The target is an aminoalkylphosphonate N-acetyltransferase from Bacillota, possibly a single domain of it.

Target sequence: MLRSLTLADMSAIRHINDVSLGYPVTLETTEKQFQKIAQNPKHMLRGFEDHSSQQIIGYVHAEVYESLYSEAGLNVLALAVLPNFQGLGIGKALMQGLEEQAKVAGFAFIRLNSGSHRKEAHAFYQQLGYKGDKTQLRFIKEL

The site combines a target helix bearing L98, Q101, A102, K103, V104 and A105, the following loop at G106 and F107, and strand residues including M44 and R46. The target's P41 loop and N-terminus add further surface.

The starting design is a helical minibinder of 65 residues: SVLDELYELYEEKSGEISNMPVVFFILLEFAQDKHNAGELTEEEYKDMIEVVYQLRAEYKAAAAQ

Co-folded model of the target and the binder:
Amino acid sequence: MLRSLTLADMSAIRHINDVSLGYPVTLETTEKQFQKIAQNPKHMLRGFEDHSSQQIIGYVHAEVYESLYSEAGLNVLALAVLPNFQGLGIGKALMQGLEEQAKVAGFAFIRLNSGSHRKEAHAFYQQLGYKGDKTQLRFIKEL
Amino acid sequence: SVLDELYELYEEKSGEISNMPVVFFILLEFAQDKHNAGELTEEEYKDMIEVVYQLRAEYKAAAAQ
């Protein structure tokens, strides 16, 4: 079941980020970032609640994507599902839920990057109708 | 009523946020969350979604003038 996230969900989100995405951070860090992100209307967070446990077992995080040369779209920052719940259509439900709301809201597109090594994720997005038409290098500089 | 709550949320958010797709997305999240919590009938949920479409159409018409 798709729903909004609350601060009480951040223990589950921290765990998903650790085991599914490989980002081990403290609960305190996760809660702090959530409080900032939840107050920002340009961020969209949707969770998938497991009916039997009422726990969040997957989530999608997107931000408004703006430029000087296009209408507003969404950039997906994270899509993650607990390993034991993968292959059950949860990632599809999260993405299609976001797509349906974005379309009705009037966003022009949804775009994302996926690491070059994530071949299963690439196939997943292509089956959902995303075009994997560009390759990019990530350039990063710590400040 | 539930529609009154939706209109109040629209007035609040449209006064704070200039990116109107963001405002409409917030309204859709509000409607879906109430529906999933069992606080809406199917007809009430459909009515809320239709209001969001109507508000978007009215916004677009006003922007074209």

Every outcome here is a prediction drawn from a computed model of the two proteins together, with neither structure nor binding measured. Each round is compared with the template, meaning the best design up to that point.

Round 1 makes the substitution A62->K in the binder's third helix, and predicted binding is essentially unchanged. Neither alanine nor lysine keeps contact with the target, so the added charge has no evident partner. The starting design remains the template.

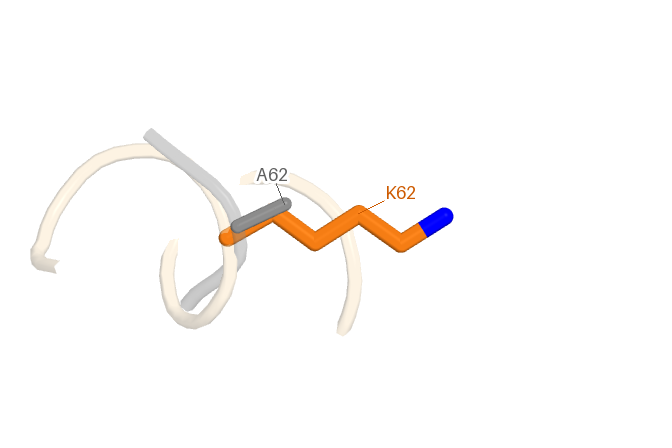
A62->K is shown with the old side chain gray and the new one orange, while target residues, blue in close-ups, are too distant to appear. Each close-up shows one of several predicted models, with close polar atoms joined by dashes; a bond that most other predictions lack is treated as absent in the text.

Round 2 combines N19->R with Q32->E and ranks worse. In the template, loop residue N19 only grazes target V64, E66 and A72, while Q32 in the second helix hydrogen-bonds to target R46 and Q101. The variant cannot be placed reliably on the target. Glutamate lacks glutamine's hydrogen-bond donor, which may matter, but the bulky arginine could equally be responsible.

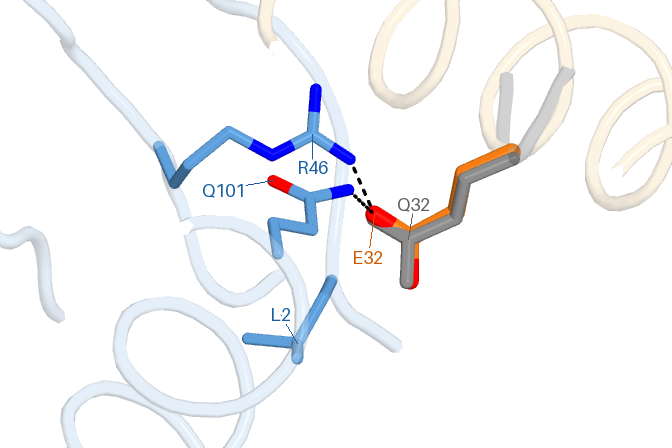
Q32->E is shown with target L2, R46 and Q101.

In round 3, V22->M is predicted to bind much more weakly. V22, early in the second helix, rests against target P41, and with methionine there the model finds no dependable binding arrangement. A longer, more flexible side chain seems hard to accommodate when the surrounding residues stay as they are.

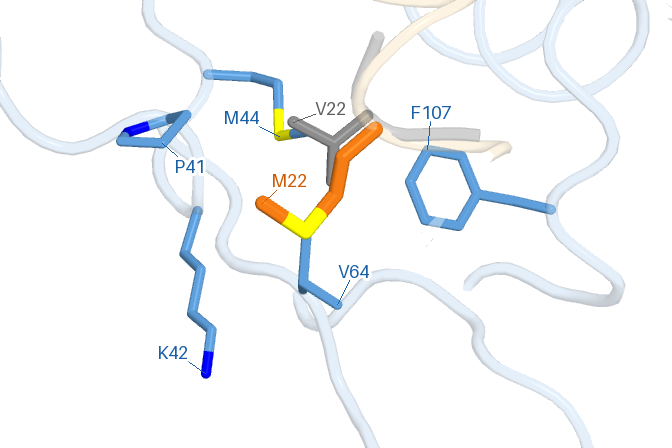
V22->M is shown with target P41, K42, M44, V64 and F107.

Round 4 pairs V22->M with F25->W and ranks level with the template. M22 now reaches beyond target P41 to K42, V64 and F107. W25 keeps the phenylalanine's contacts with target M44, L98, Q101, A102, A105 and F107, and adds L74. Meanwhile, binder D33 loses its hydrogen bond to the target's S4 backbone, and binder N36 releases target M1 and L2. Tryptophan thus offsets the cost of methionine, perhaps by seating the helix differently, but the pair is not carried forward.

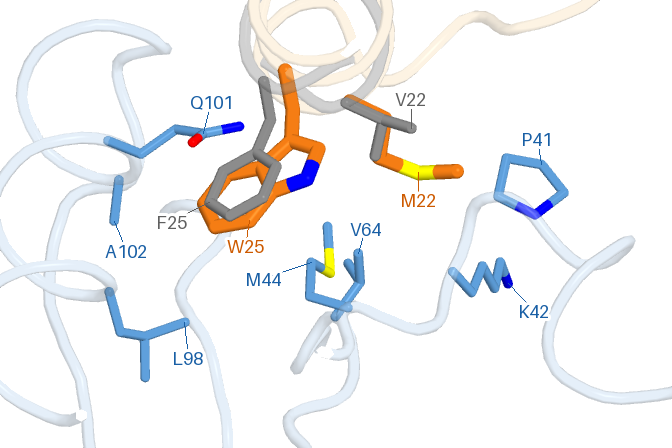
F25->W and V22->M appear among target P41, K42, M44, V64, L98, Q101 and A102.

Round 5 tries F25->V, which is predicted to diminish binding sharply. The template's ring fills the largely nonpolar pocket between target M44, F107 and the helix, whereas the variant has no convincing placement. Valine is also hydrophobic but is probably too short to fill that space.

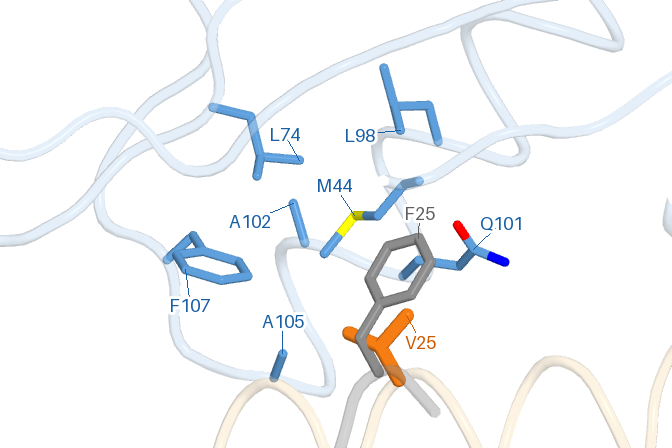
F25->V appears among target M44, L74, L98, Q101, A102, A105 and F107.

With I17->K and F25->Y, round 6 gives a poorer predicted binder. Lysine gives up the isoleucine's contact with target P41, while tyrosine retains the pocket contacts and adds a hydrogen bond to target Q101. Binder E29 loses its packing and salt bridge with target R46, and binder D33 its bond to the target's S4 backbone. Either lost nonpolar contact or a hydroxyl in a greasy pocket could explain the decline.

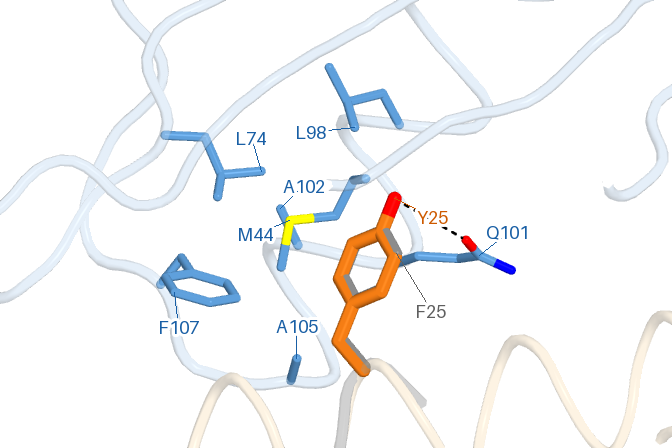
F25->Y is shown with target M44, L74, L98, Q101, A102, A105 and F107.

Round 7 introduces Q32->D and R56->D, and ranks far worse. In the template, Q32 bonds to target R46 and Q101, and R56 reaches from the third helix to the backbone of target K103 and V104. No trustworthy complex emerges for the variant. Aspartate is shorter than either residue and cannot donate their hydrogen bonds, a plausible cause, though the two effects cannot be separated.

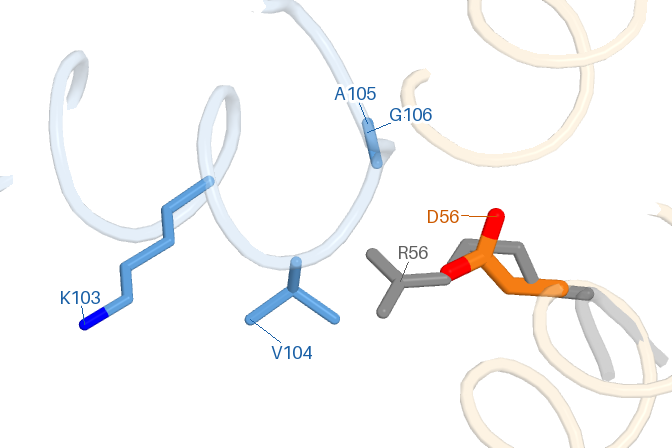
R56->D is laid onto the template's pose beside target K103, V104, A105 and G106.

Q32->H, in round 8, leaves predicted binding about the same. Histidine keeps the hydrogen bond to target R46 and trades the one to Q101 for contact with target L2. Binder E29 no longer packs against R46, and binder D33 loses its bond to the target's S4 backbone. Another hydrogen-bonding side chain appears acceptable here, but the template keeps glutamine.

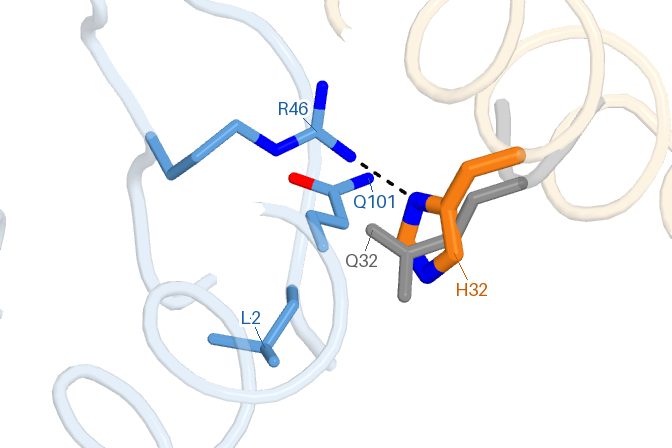
Q32->H appears beside target L2, R46 and Q101.

Round 9 makes K60->E, and the design is predicted to bind more tightly. Neither residue has a lasting target contact from this third-helix position, so contacts do not explain the gain. Longer-range electrostatics is one possibility. E60 joins the template.

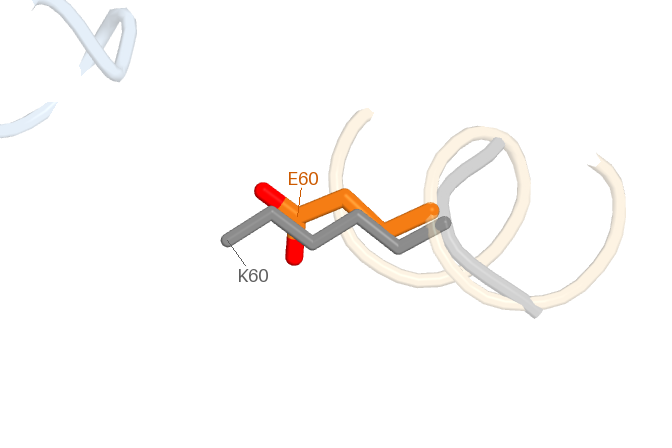
K60->E is shown with no target residue near enough to draw.

In round 10, E29->V and K46->Q together are predicted to boost binding. Valine still lies against target R46, although the glutamate's salt bridge is gone. The binder's own position 46, in the third helix, has no steady target contact before or after. The salt bridge appears dispensable, perhaps because exposed ion pairs compete with water, but neither substitution can be credited alone. Both enter the template.

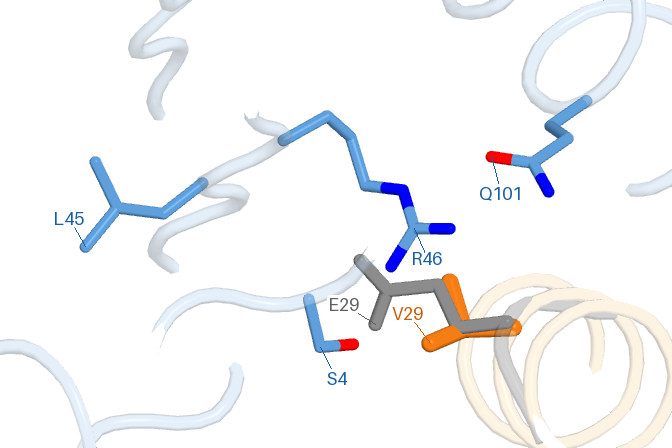
E29->V is shown with target S4, L45, R46 and Q101.

Round 11 tests L28->E and yields a much poorer predicted binder. Leucine covers Q101, V104 and A105 on the target helix, while the variant settles into no reliable position. Burying a carboxylate against this mostly nonpolar surface probably strips it of water without offering a countercharge.

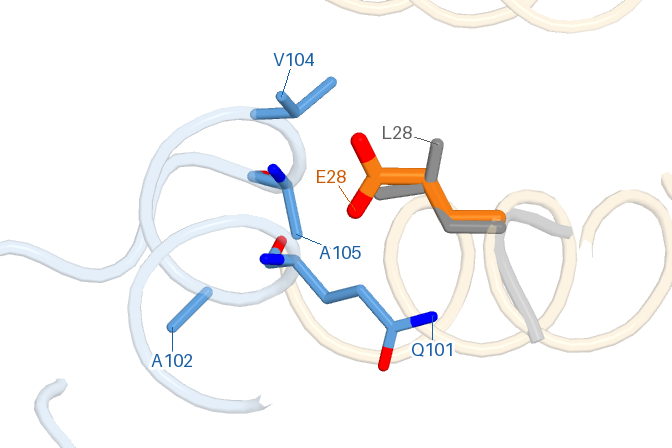
L28->E is laid onto the template's pose beside target Q101, A102, V104 and A105.

P21->T ranks on a par with the template in round 12. Proline sits against target G106 and F107. Threonine keeps both and adds target A105, which binder R56 now touches as well. The extra contacts bring no evident advantage, and proline stays.

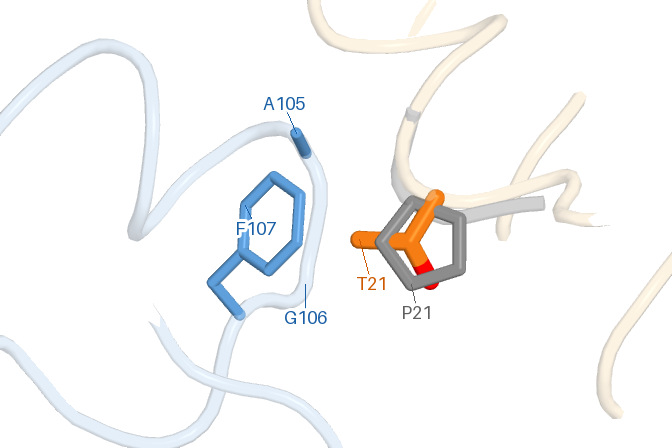
P21->T appears beside target A105, G106 and F107.

Round 13 makes N19->S, with no appreciable change in predicted binding. In the current template N19 hydrogen-bonds to target E66, whereas serine holds no contact. That loop bond seems to contribute little, and the template is unchanged.

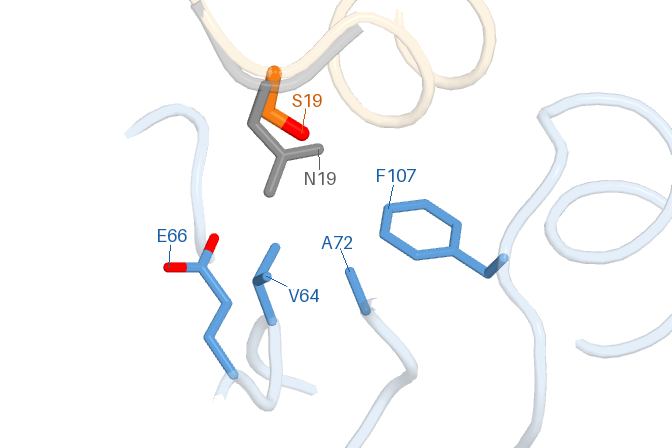
N19->S is shown with target V64, E66, A72 and F107.

Round 14 combines V29->Q and N36->D, and is predicted to bind more weakly. Glutamine only brushes target S4, R46 and Q101, where valine packed against R46. D36 leaves target M1 and L2 for a hydrogen bond to the S4 backbone and a salt bridge with R46. Binder Q32 and D33 lose their polar links to that arginine, though Q32 now leans on it, and binder F25 loses target L98. New contacts from binder V22 to target V64 and binder I26 to target P41 do not compensate. The aspartate may be competing for R46, but its effect is not isolated.

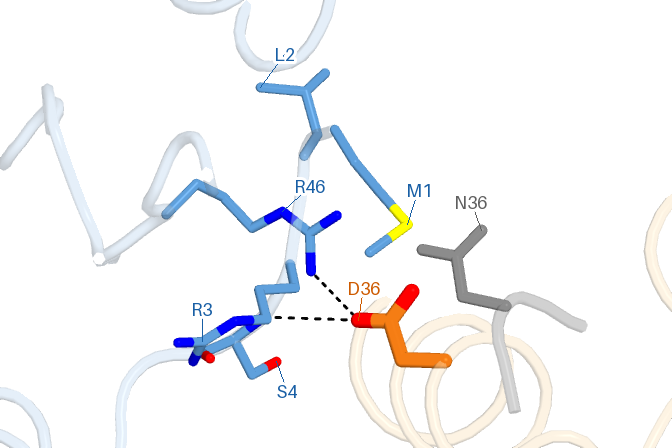
N36->D appears with target M1, L2, R3, S4 and R46.

In round 15, V29->A ranks about the same. Alanine only skims target R46 and Q101, while binder D33 gains packing against target S4 and binder F25 loses target A105. Close packing from position 29 therefore seems optional. Valine is retained.

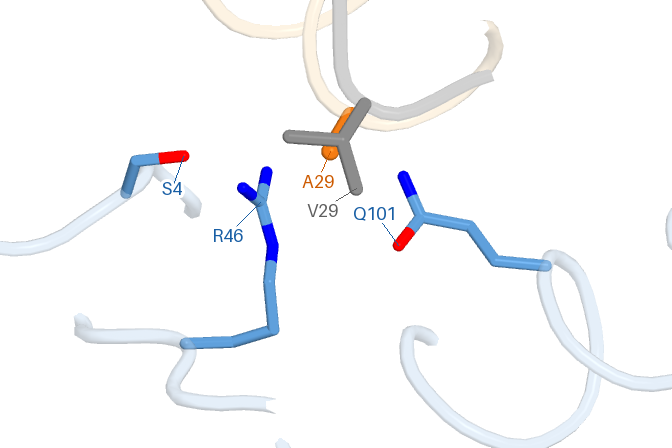
V29->A is shown with target S4, R46 and Q101.

Round 16 pairs V52->L with Y53->E and is predicted to diminish binding greatly. Position 52 makes only glancing contact with target V104 either way, but glutamate loses the tyrosine's packing there. The second helix also loosens: L28 loses target A105, and V29 and Q32 lose their packing and hydrogen bond, respectively, with target R46. Replacing a ring with a charge beside V104 is the likelier cause, although the larger leucine could also disturb the binder's helices.

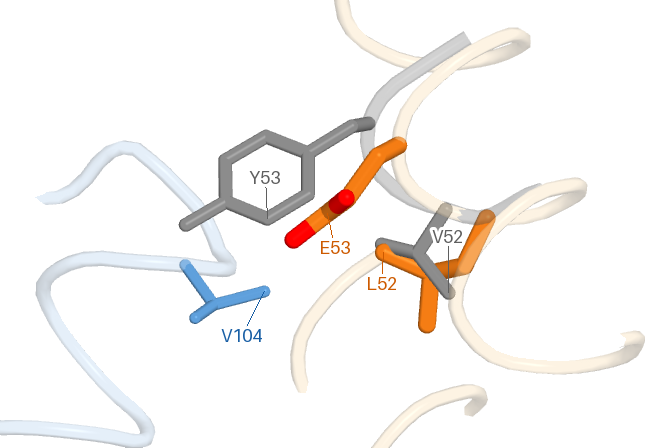
Y53->E and V52->L appear beside target V104.

Round 17 makes E8->A and gives a better predicted binder. This first-helix position has no stable target contact with either side chain, so the interface offers no explanation. Alanine may favor the helix, or the change in charge may help. The substitution is kept.

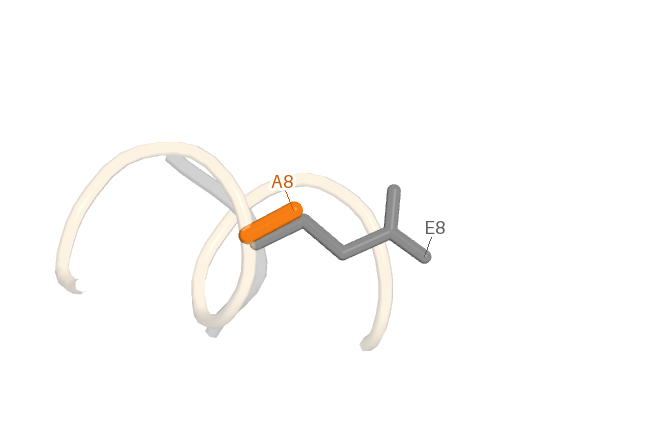
E8->A is shown with no target residue within drawing range.

The best design overall carries E8->A, E29->V, K46->Q and K60->E, and ranks far better than the start, with a confidently modeled interface.

Final sequence: SVLDELYALYEEKSGEISNMPVVFFILLVFAQDKHNAGELTEEEYQDMIEVVYQLRAEYEAAAAQ

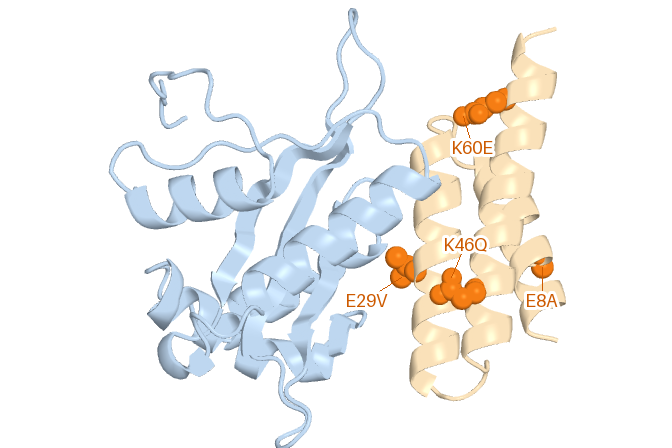
The whole final complex is shown with the target pale blue, the binder pale orange and side chains that differ from the start as orange spheres.

The predictions favor a binder whose second helix lays a hydrophobic face across the target helix and its neighboring pocket. Binder position 25 wants a large aromatic side chain, with phenylalanine the best supported, and position 28 a nonpolar one such as leucine against target V104 and A105. Binder I17 and V22 cover target P41, and methionine at 22 is tolerated only alongside W25. From the third helix, I49 packs against target V104 in the final model and R56 bonds to the target's K103 and V104 backbone. Nearby binder Y53 is prudent to keep.

Around target R46 and the N-terminus, the models favor glutamine or histidine at binder position 32, a small nonpolar residue at 29, and the existing D33 and N36. Binder positions 19 and 21 accept serine and threonine, respectively, and positions 8 and 60 can improve predicted binding without touching the target. The main things to avoid are a small residue at 25 and an acid at 28. Variants with new acids at 32, 36, 53 or 56 also rank worse, though each carries a second substitution that may share the blame.